# Side-chain variation in an antibody Fv against a Providencia fimbrial operon regulator

The target was a fimbrial operon regulator from Providencia.

Target sequence: MKMANDNNINENSVVMRTAKYLRLSRVEKSLTGTDLGKLLNLSQQQISRYENGQSAISINSLEAYLKVLGKNWMDYFDSVILGNEN

Starting Fv, numbered sequentially along each chain: VH: QVQLQQSGPRLVRPSQTLSLTCAISGDSISGLFTFWSWIRQSPSRGLEWLGRTYYVDGWRNDYAVSVKSRITVNPDTSRNQFTLQLNSVTPEDTALYYCARFAYDIESEEPEFHVYWGQGTLVTVSS VL: QSALTQPASVSGSPGQSITISCTGTSSDFGSNNYVNWYQQHPDKAPKVLLYEVSSRASGVSSRFSGSKSGNTASLTISGLQAEDQADYHCSSRAKNKELVFGGGTKLTVL

Structure prediction before any mutation:
């Protein structure tokens, strides 16, 4: 687990915010983790690790993930980096 | 490594436009997840964020409501710099002005967030 | 827009721990935890210490730690050293996308 510190997990870290975004985006598309894994050539376990914040994701992998989920960089940027709900 | 070098006049008369430039070395102004910001500091108001420019499939700006009607922040990709224009200044705009780079590195294990500041420019608005 | 509220000054002796508070409204903090802490020595630009409440920036000692409960964030400095004498600023992201800063806290080390 790359990002967890020894004492605390920062629930607002970029990794955790990305994980939540990816999971919600998958659920919005009505895909299971297994379904998404098939589309991305990843195991369901790797999907779970990304969506629980247990692994950081490379920019290339994130782009592929977003593309399959019908999201673009501005959608991601607004939600995760800017943290904008309004 | 990354450095921000400010330039611009230090004395501006009321009702004129305050213009400052921030030149960037060691990084590209078009970097993904990077905010190019202007922040000022005065004894009466402390640190005050004015606005930013950034590139996400096109250039975008966010401005503080308090200055939104008077401010423009422009990128200049050919010179790798960005500018502040603040119109119709009053003595209340007297402050130490900083440019700053706020950058998120989503691939790095840590740290995920970096801030670099220019050296600061004290601008006095006086007749 | 609203500044975050910090004490004007705090003091401590070498080796002690001190805590600096930063209090905002729901609109300044909301449900988000985008609180940053900056250290500023005289005649220098601010330097980020902590981001996202508790994450340490590059090269920042583990003596610096952060937390948030409700509308109050805290910066704790343990093992206080003379070079910790500086101004400390908190910031947060308001709901309207603006960054807002606290008024600053002057830390004096005896």
């Amino acid at each position: 687990m790359k990002m967890a510190n020894d004492n605390n997990i920062n629930e607002n870290s970029v990794v955790m915010r990305t994980a939540k975004y990816l999971r919600l985006s998958r659920v919005e598309k009505s895909l299971t983790g297994t379904d998404l894994g098939k589309l991305l050539n990843l195991s369901q376990q790797q999907i779970s690790r990304y969506e629980n914040g247990q692994s950081a994701i490379s920019i290339n992998s994130l782009e592929a993930y977003l593309k399959v989920l019908g999201k673009n960089w501005m959608d991601y940027f607004d939600s995760v980096i800017l943290g904008n709900e309004n | 490594q990354v450095q921000l070098q400010q330039s611009g006049p230090r004395l501006v008369r009321p009702s004129q436009t305050l213009s400052l430039t921030c030149a960037i070395s060691g990084d590209s102004i078009s970097g993904l997840f990077t905010f190019w910001s202007w922040i000022r500091q005065s004894p009466s108001r402390g640190l005050e964020w004015l606005g930013r420019t950034y590139y996400v499939d096109g250039w975008r700006n966010d401005y503080a409501v308090s200055v939104k009607s008077r401010i423009t922040v422009n990128p200049d990709t050919s010179r790798n710099q960005f500018t502040l224009q603040l119109n119709s200044v009053t003595p209340e705009d007297t402050a130490l002005y900083y440019c700053a780079r706020f950058a998120y590195d989503i691939e790095s294990e840590e740290p995920e967030f970096h801030v670099y500041w220019g050296q600061g420019t004290l601008v006095t608005v006086s007749s | 827009q609203s500044a975050l509220t910090q004490p004007a000054s705090v003091s401590g002796s070498p080796g002690q721990s001190i805590t600096i508070s930063c209090t905002g409204t729901s609109s300044d903090f909301g449900s988000n935890n985008y609180v940053n802490w900056y250290q500023q020595h005289p005649d220098k630009a601010p330097k980020v210490l902590l981001y996202e409440v508790s994450s340490r920036a590059s090269g920042v000692s583990s003596r610096f730690s952060g937390s948030k409960s409700g509308n109050t964030a805290s910066l704790t400095i343990s093992g206080l050293q003379a070079e910790d004498q500086a101004d400390y600023h908190c910031s947060s992201r308001a709901k309207n996308k603006e960054l807002v800063f606290g008024g600053g806290t002057k830390l004096t080390v005896l």

No experimental data were used, and all structures and binding effects were computational predictions.

## The heavy-chain loops and CDR-L3

The first candidate carried heavy-chain A103->S in CDR-H3, where alanine had no stable contact with the target. Predicted binding was essentially unchanged. Serine also stayed out of contact, consistent with a minor interface role, although light-chain Y34 gained a hydrogen bond to the backbone of target V80. The starting design remained the parent sequence.

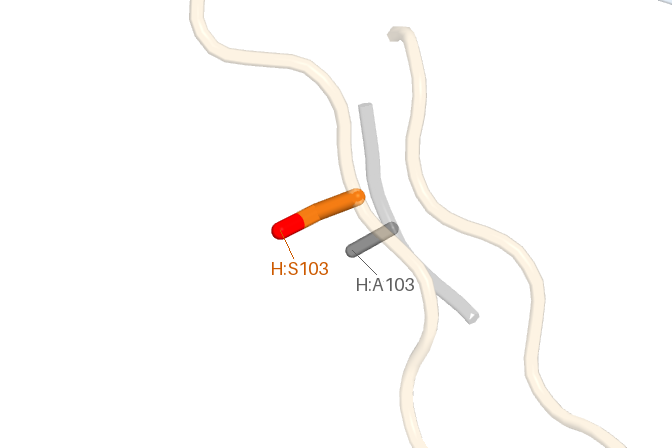
Heavy-chain A103->S, with the old side chain gray and the new one orange; target residues, blue in other close-ups, are too distant to appear. Each close-up shows one of several predicted models, with close polar atoms joined by dashes; the discussion ignores those that don't recur across predictions.

Heavy-chain Y54->I replaced a CDR-H2 tyrosine that only grazed target L82. The candidate was comparable to the parent by the score and was not retained. Isoleucine lay against target F77, and heavy-chain R60 gained a salt bridge with target D78. Among other shifts, light-chain E52 replaced heavy-chain E112 as a hydrogen-bond partner of the target V14 backbone. The added contacts brought no evident net benefit.

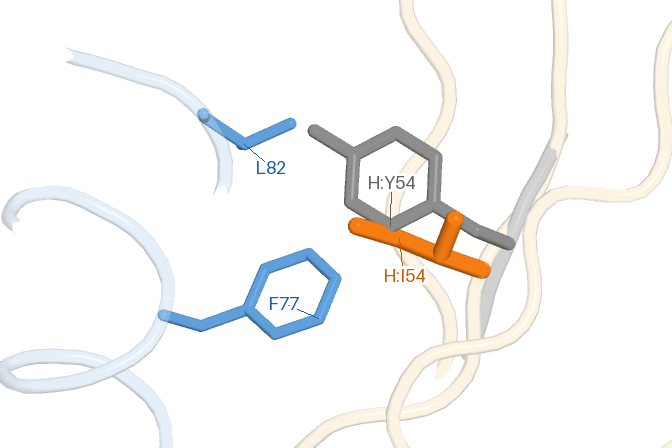
Heavy-chain Y54->I beside target F77 and L82.

In CDR-H3, heavy-chain E107->Y removed a glutamate that touched target S58 and I59 and hydrogen-bonded to the I59 backbone. The modelled interaction was about as strong as before, and the parent sequence stood. Tyrosine kept only the I59 contact, suggesting that the hydrogen bond was dispensable or was offset by new light-chain contacts with target V80, L82 and G83.

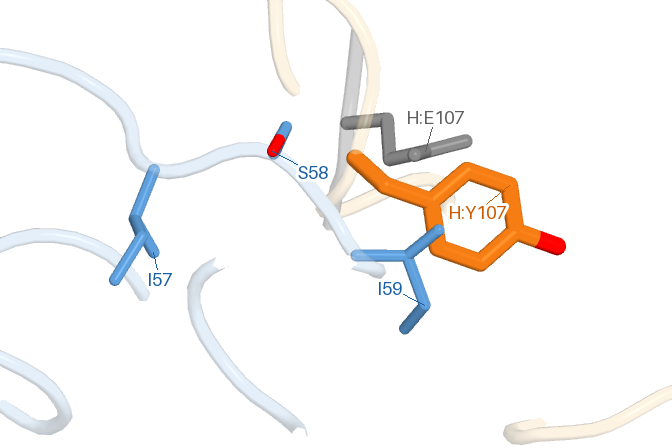
Heavy-chain E107->Y with target I57, S58 and I59.

Light-chain R93->Y altered a CDR-L3 arginine that rested on target L82 and G83 and hydrogen-bonded to the L82 backbone. The change had little predicted effect and was not kept. Tyrosine merely brushed target I81 and L82, so the arginine's contacts appeared not to be essential.

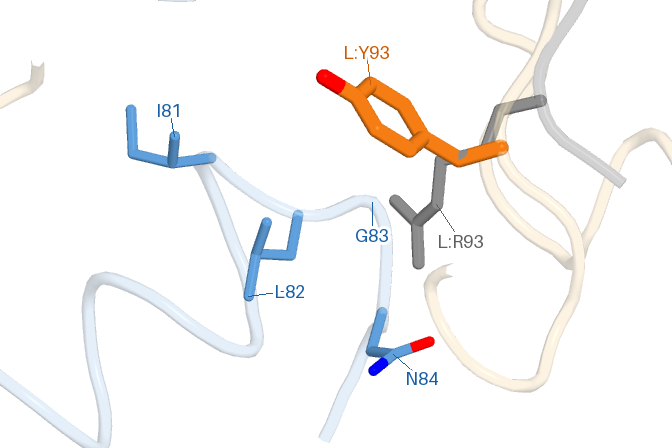
Light-chain R93->Y near target I81, L82, G83 and N84.

Heavy-chain V56->L lengthened a CDR-H2 side chain seated against the hydrophobic target residues W73, M74 and F77. This candidate was a poorer predicted binder and was discarded. It could not be placed reliably on the target. Since leucine preserved hydrophobicity, its extra length or different branching was the likelier cause.

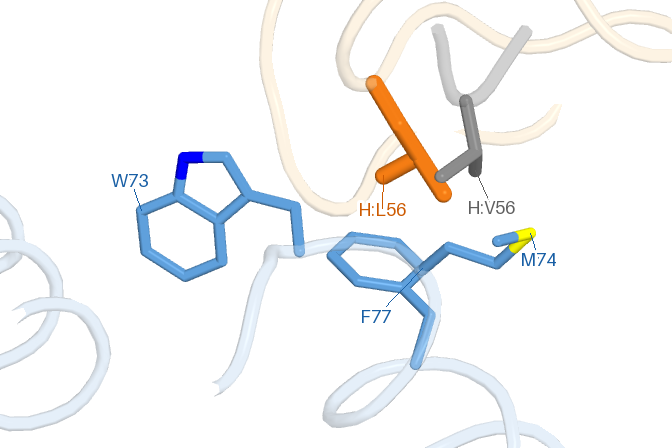
Heavy-chain V56->L with target W73, M74 and F77.

Heavy-chain Y104->I exchanged a CDR-H3 ring, which contacted target V14 and I81, for a branched aliphatic group. Predicted binding held level, and the parent kept its tyrosine. Isoleucine reached both target residues, implying that this nonpolar contact did not require an aromatic ring.

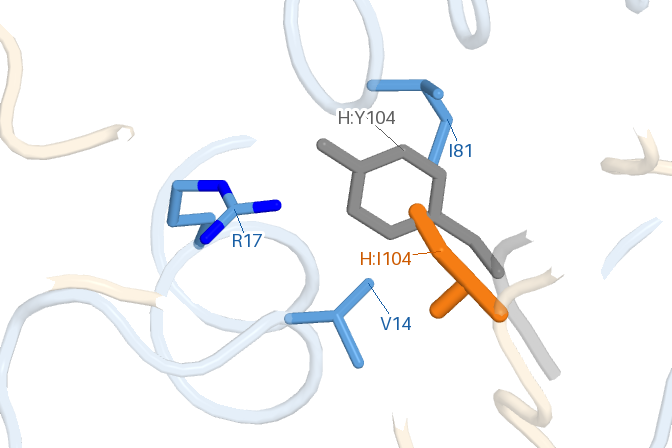
Heavy-chain Y104->I with target V14, R17 and I81.

Heavy-chain Y104->S then put a small polar residue in place of the same tyrosine, opposite target V14 and I81. The modelled interaction became weaker, and the change was dropped. No dependable binding arrangement emerged, but serine probably offered too little nonpolar surface to cover these residues as tyrosine and isoleucine had.

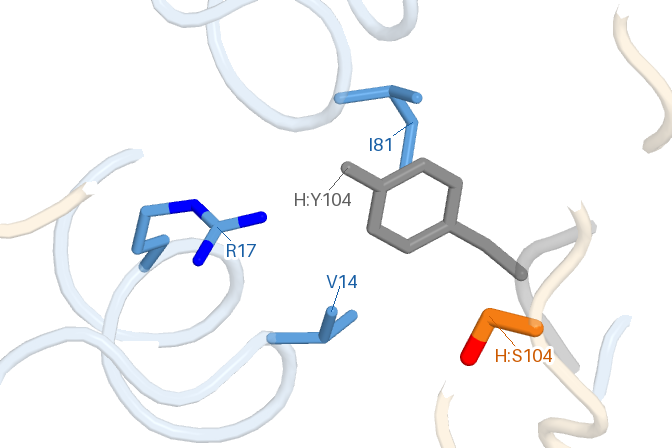
Heavy-chain Y104->S laid onto the earlier design's pose, with target V14, R17 and I81.

## CDR-L2 and CDR-H2

Light-chain E52->R reversed a charge in CDR-L2. The glutamate had formed a salt bridge with target R17, touched S13 and hydrogen-bonded through its own backbone to N10. The change was predicted to impair binding and was rejected. The resulting geometry was uncertain, although replacing an ion pair with two neighbouring positive charges offered a plausible explanation.

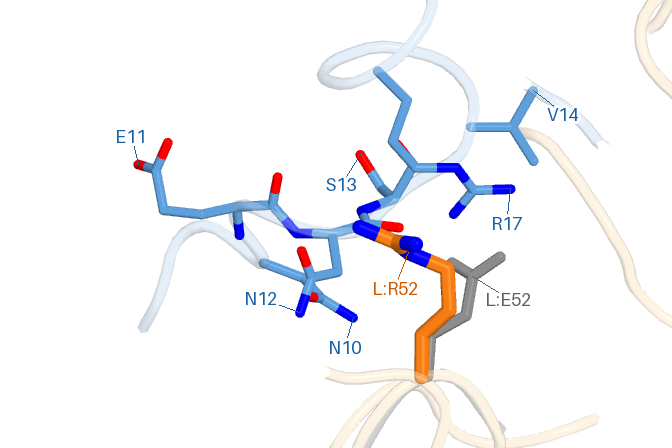
Light-chain E52->R laid onto the earlier design's pose, with target N10 to V14 and R17.

Heavy-chain V56->Y introduced an aromatic ring where valine met target W73, M74 and F77. Inferior by the score, the candidate was set aside. Like the leucine variant, it lacked a reliable placement, and together they suggested little room for anything larger than valine.

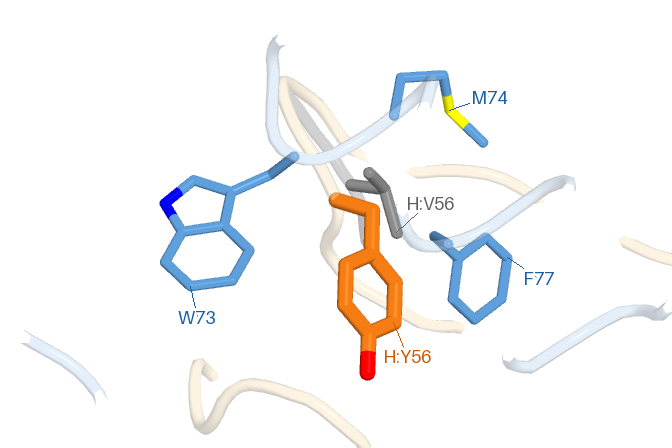
Heavy-chain V56->Y with target W73, M74 and F77.

## CDR-L1 and the heavy-chain contact surface

The next candidate combined heavy-chain Y104->M/light-chain N33->H. The tyrosine had contacted target V14 and I81, and the CDR-L1 asparagine had touched target N12. Together the changes gave a poorer predicted binder, and neither was kept. Its contacts could not be assigned with confidence. Methionine's flexibility or histidine's bulk might have been responsible, but neither change was examined alone.

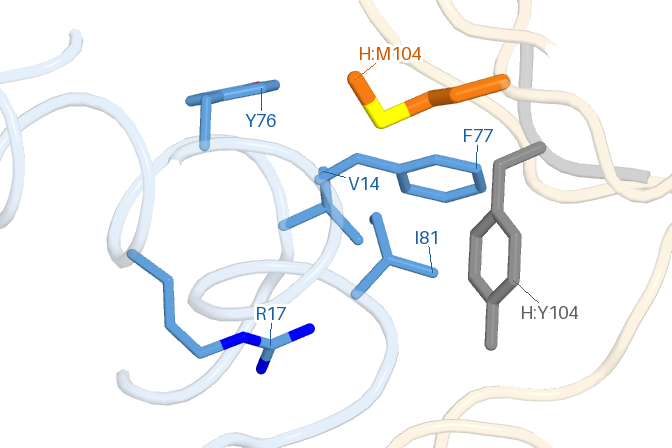
Heavy-chain Y104->M with target V14, R17, Y76, F77 and I81.

Heavy-chain D57->E/light-chain N33->T lengthened a CDR-H2 aspartate that had no persistent target contact and replaced the asparagine beside target N12. The modelled interaction grew stronger, and this candidate became the parent sequence. Glutamate reached target N72 and W73 and hydrogen-bonded to the W73 backbone, while threonine maintained the N12 contact. Elsewhere, light-chain Y34 gained hydrogen bonds to the target backbone at V80 and G83, heavy-chain P111 met target V15, and heavy-chain E112 lost its bond to target V14. Glutamate's extra methylene plausibly supplied useful reach, although the gain could be credited only to the pair.

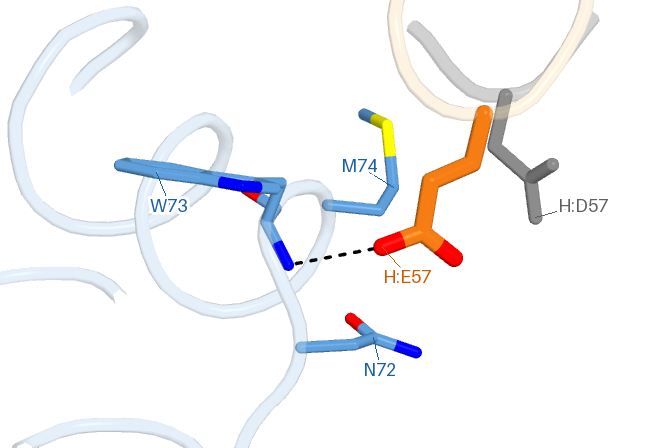
Heavy-chain D57->E with target N72, W73 and M74.

In CDR-H1, heavy-chain F35->I reduced a side chain that lay against target F77, I81 and L82. The change was predicted to improve binding and was carried forward. Isoleucine itself contacted only F77, but heavy-chain Y54 now met target M74, and heavy-chain P111 met target V14. The smaller hydrophobic residue may have let the surrounding loops settle closer.

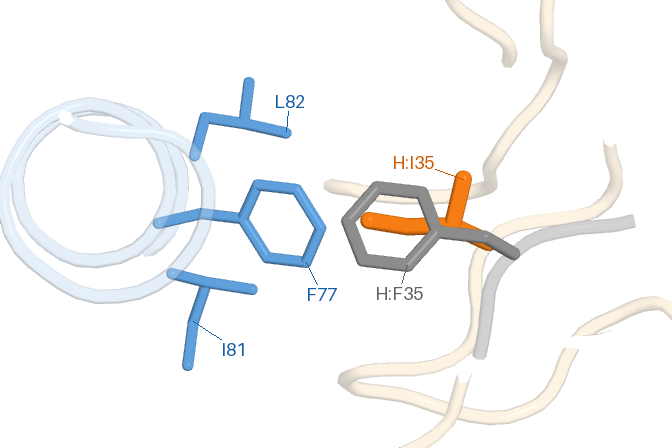
Heavy-chain F35->I with target F77, I81 and L82.

Heavy-chain E57->V replaced the glutamate that touched target N72 and W73 and bonded to the W73 backbone. The result was a far poorer predicted binder, so glutamate stayed. No trustworthy bound structure was obtained. Valine's short, nonpolar side chain could not have made the same hydrogen bond, which supported an anchoring role for the glutamate.

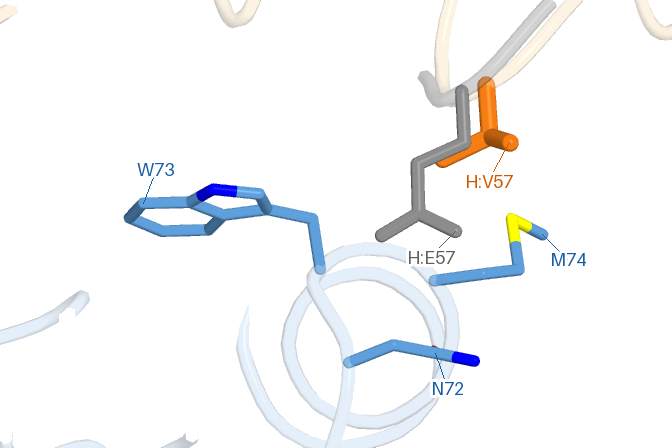
Heavy-chain E57->V with target N72, W73 and M74.

Light-chain Y34->L changed a CDR-L1 tyrosine that rested on target R17 and G83 in the current parent. Superior by the score, this candidate became the new parent sequence. Leucine kept the R17 contact and met target N12 and N84 instead of G83. A smaller, nonplanar side chain may have fitted better between these two loop segments of the target.

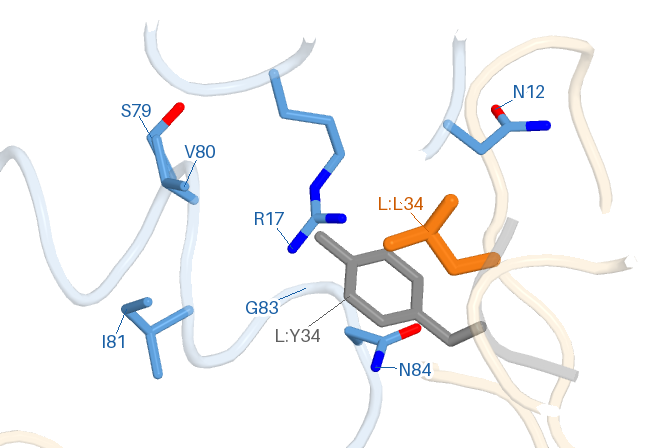
Light-chain Y34->L with target residues including N12, R17, G83 and N84.

Heavy-chain Y104->F removed only the hydroxyl from the tyrosine facing target V14 and I81. The modelled interaction weakened, and tyrosine was retained. Phenylalanine preserved both contacts, but two others present in this parent disappeared: heavy-chain I35 with target L82, and light-chain R93 with target G83. The local contacts did not explain the result. Isoleucine had been tolerated in the starting design, so a general need for the hydroxyl could not be inferred.

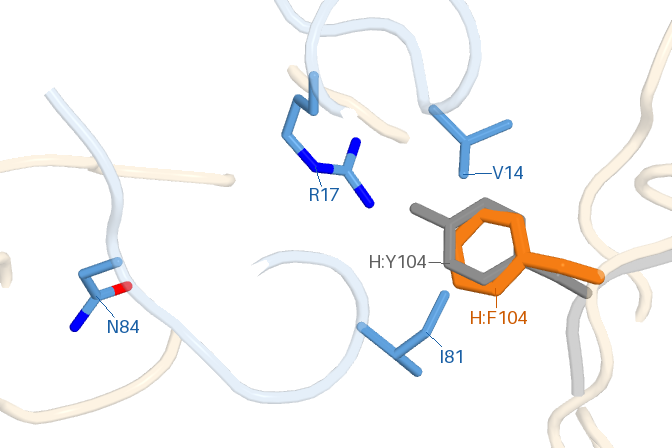
Heavy-chain Y104->F with target V14, R17, I81 and N84.

Heavy-chain E57->R/light-chain L99->K introduced two basic residues. The glutamate had lain against target W73 and bonded to its backbone, whereas the CDR-L3 leucine had no consistent target contact. The pair was predicted to impair binding and was not adopted. Arginine touched only target N72. Lysine reached target E85 and N86 and hydrogen-bonded to the E85 backbone, and heavy-chain E110 met target K2. Losing the W73 interaction probably outweighed these additions, in keeping with the valine result, although the lysine's own effect remained unknown.

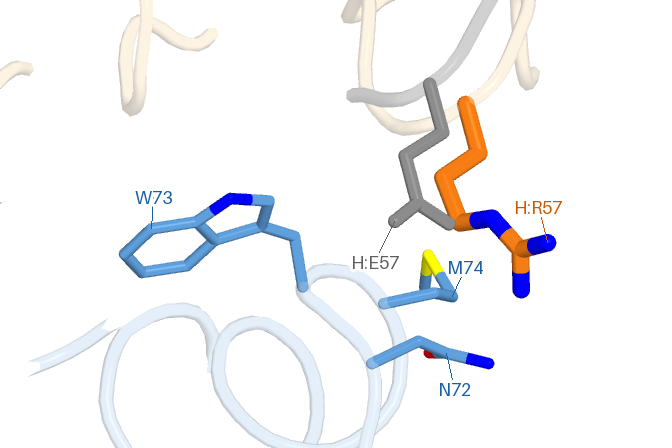
Heavy-chain E57->R with target N72, W73 and M74.

## The interface as a whole

The best design carried heavy-chain F35->I/D57->E and light-chain N33->T/Y34->L. It was a far better predicted binder than the starting Fv, and its interface was modelled with moderate confidence.

Final sequence: VH: QVQLQQSGPRLVRPSQTLSLTCAISGDSISGLFTIWSWIRQSPSRGLEWLGRTYYVEGWRNDYAVSVKSRITVNPDTSRNQFTLQLNSVTPEDTALYYCARFAYDIESEEPEFHVYWGQGTLVTVSS VL: QSALTQPASVSGSPGQSITISCTGTSSDFGSNTLVNWYQQHPDKAPKVLLYEVSSRASGVSSRFSGSKSGNTASLTISGLQAEDQADYHCSSRAKNKELVFGGGTKLTVL

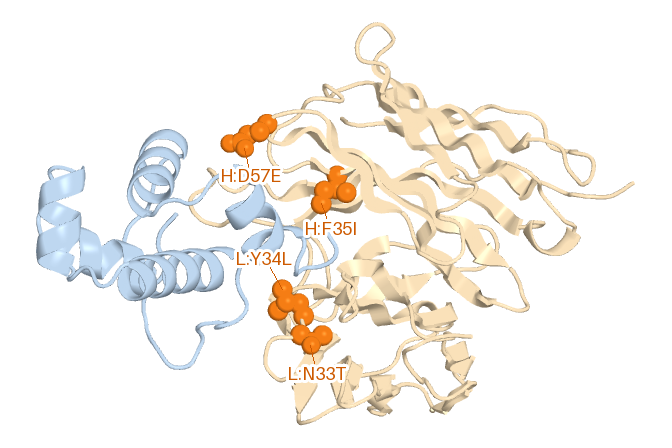
The final complex, with the target pale blue, the binder pale orange and the side chains that differ from the start shown as orange spheres.

The predictions favored closely fitted hydrophobic residues against the target's helical surface of W73, M74, F77, I81 and L82, which heavy-chain F33, I35, Y54 and V56 helped to cover. Isoleucine was preferred to phenylalanine at heavy-chain 35, and valine to leucine or tyrosine at 56. Beside them, glutamate was favored at heavy-chain 57, where it could reach the target W73 backbone. Target V14 and I81 were best matched by tyrosine at heavy-chain 104, with isoleucine comparable in the starting design.

On the more polar surface around target N10, N12 and R17, the predictions favored an acidic residue at light-chain 52 and leucine at light-chain 34. Threonine at light-chain 33 was supported only as part of a pair. Heavy-chain 54, 103 and 107 and light-chain 93 each tolerated the one substitution tried. The changes to avoid, by these predictions, were added bulk at heavy-chain 56, loss of glutamate at heavy-chain 57, serine or phenylalanine at heavy-chain 104, and a positive charge at light-chain 52 facing target R17.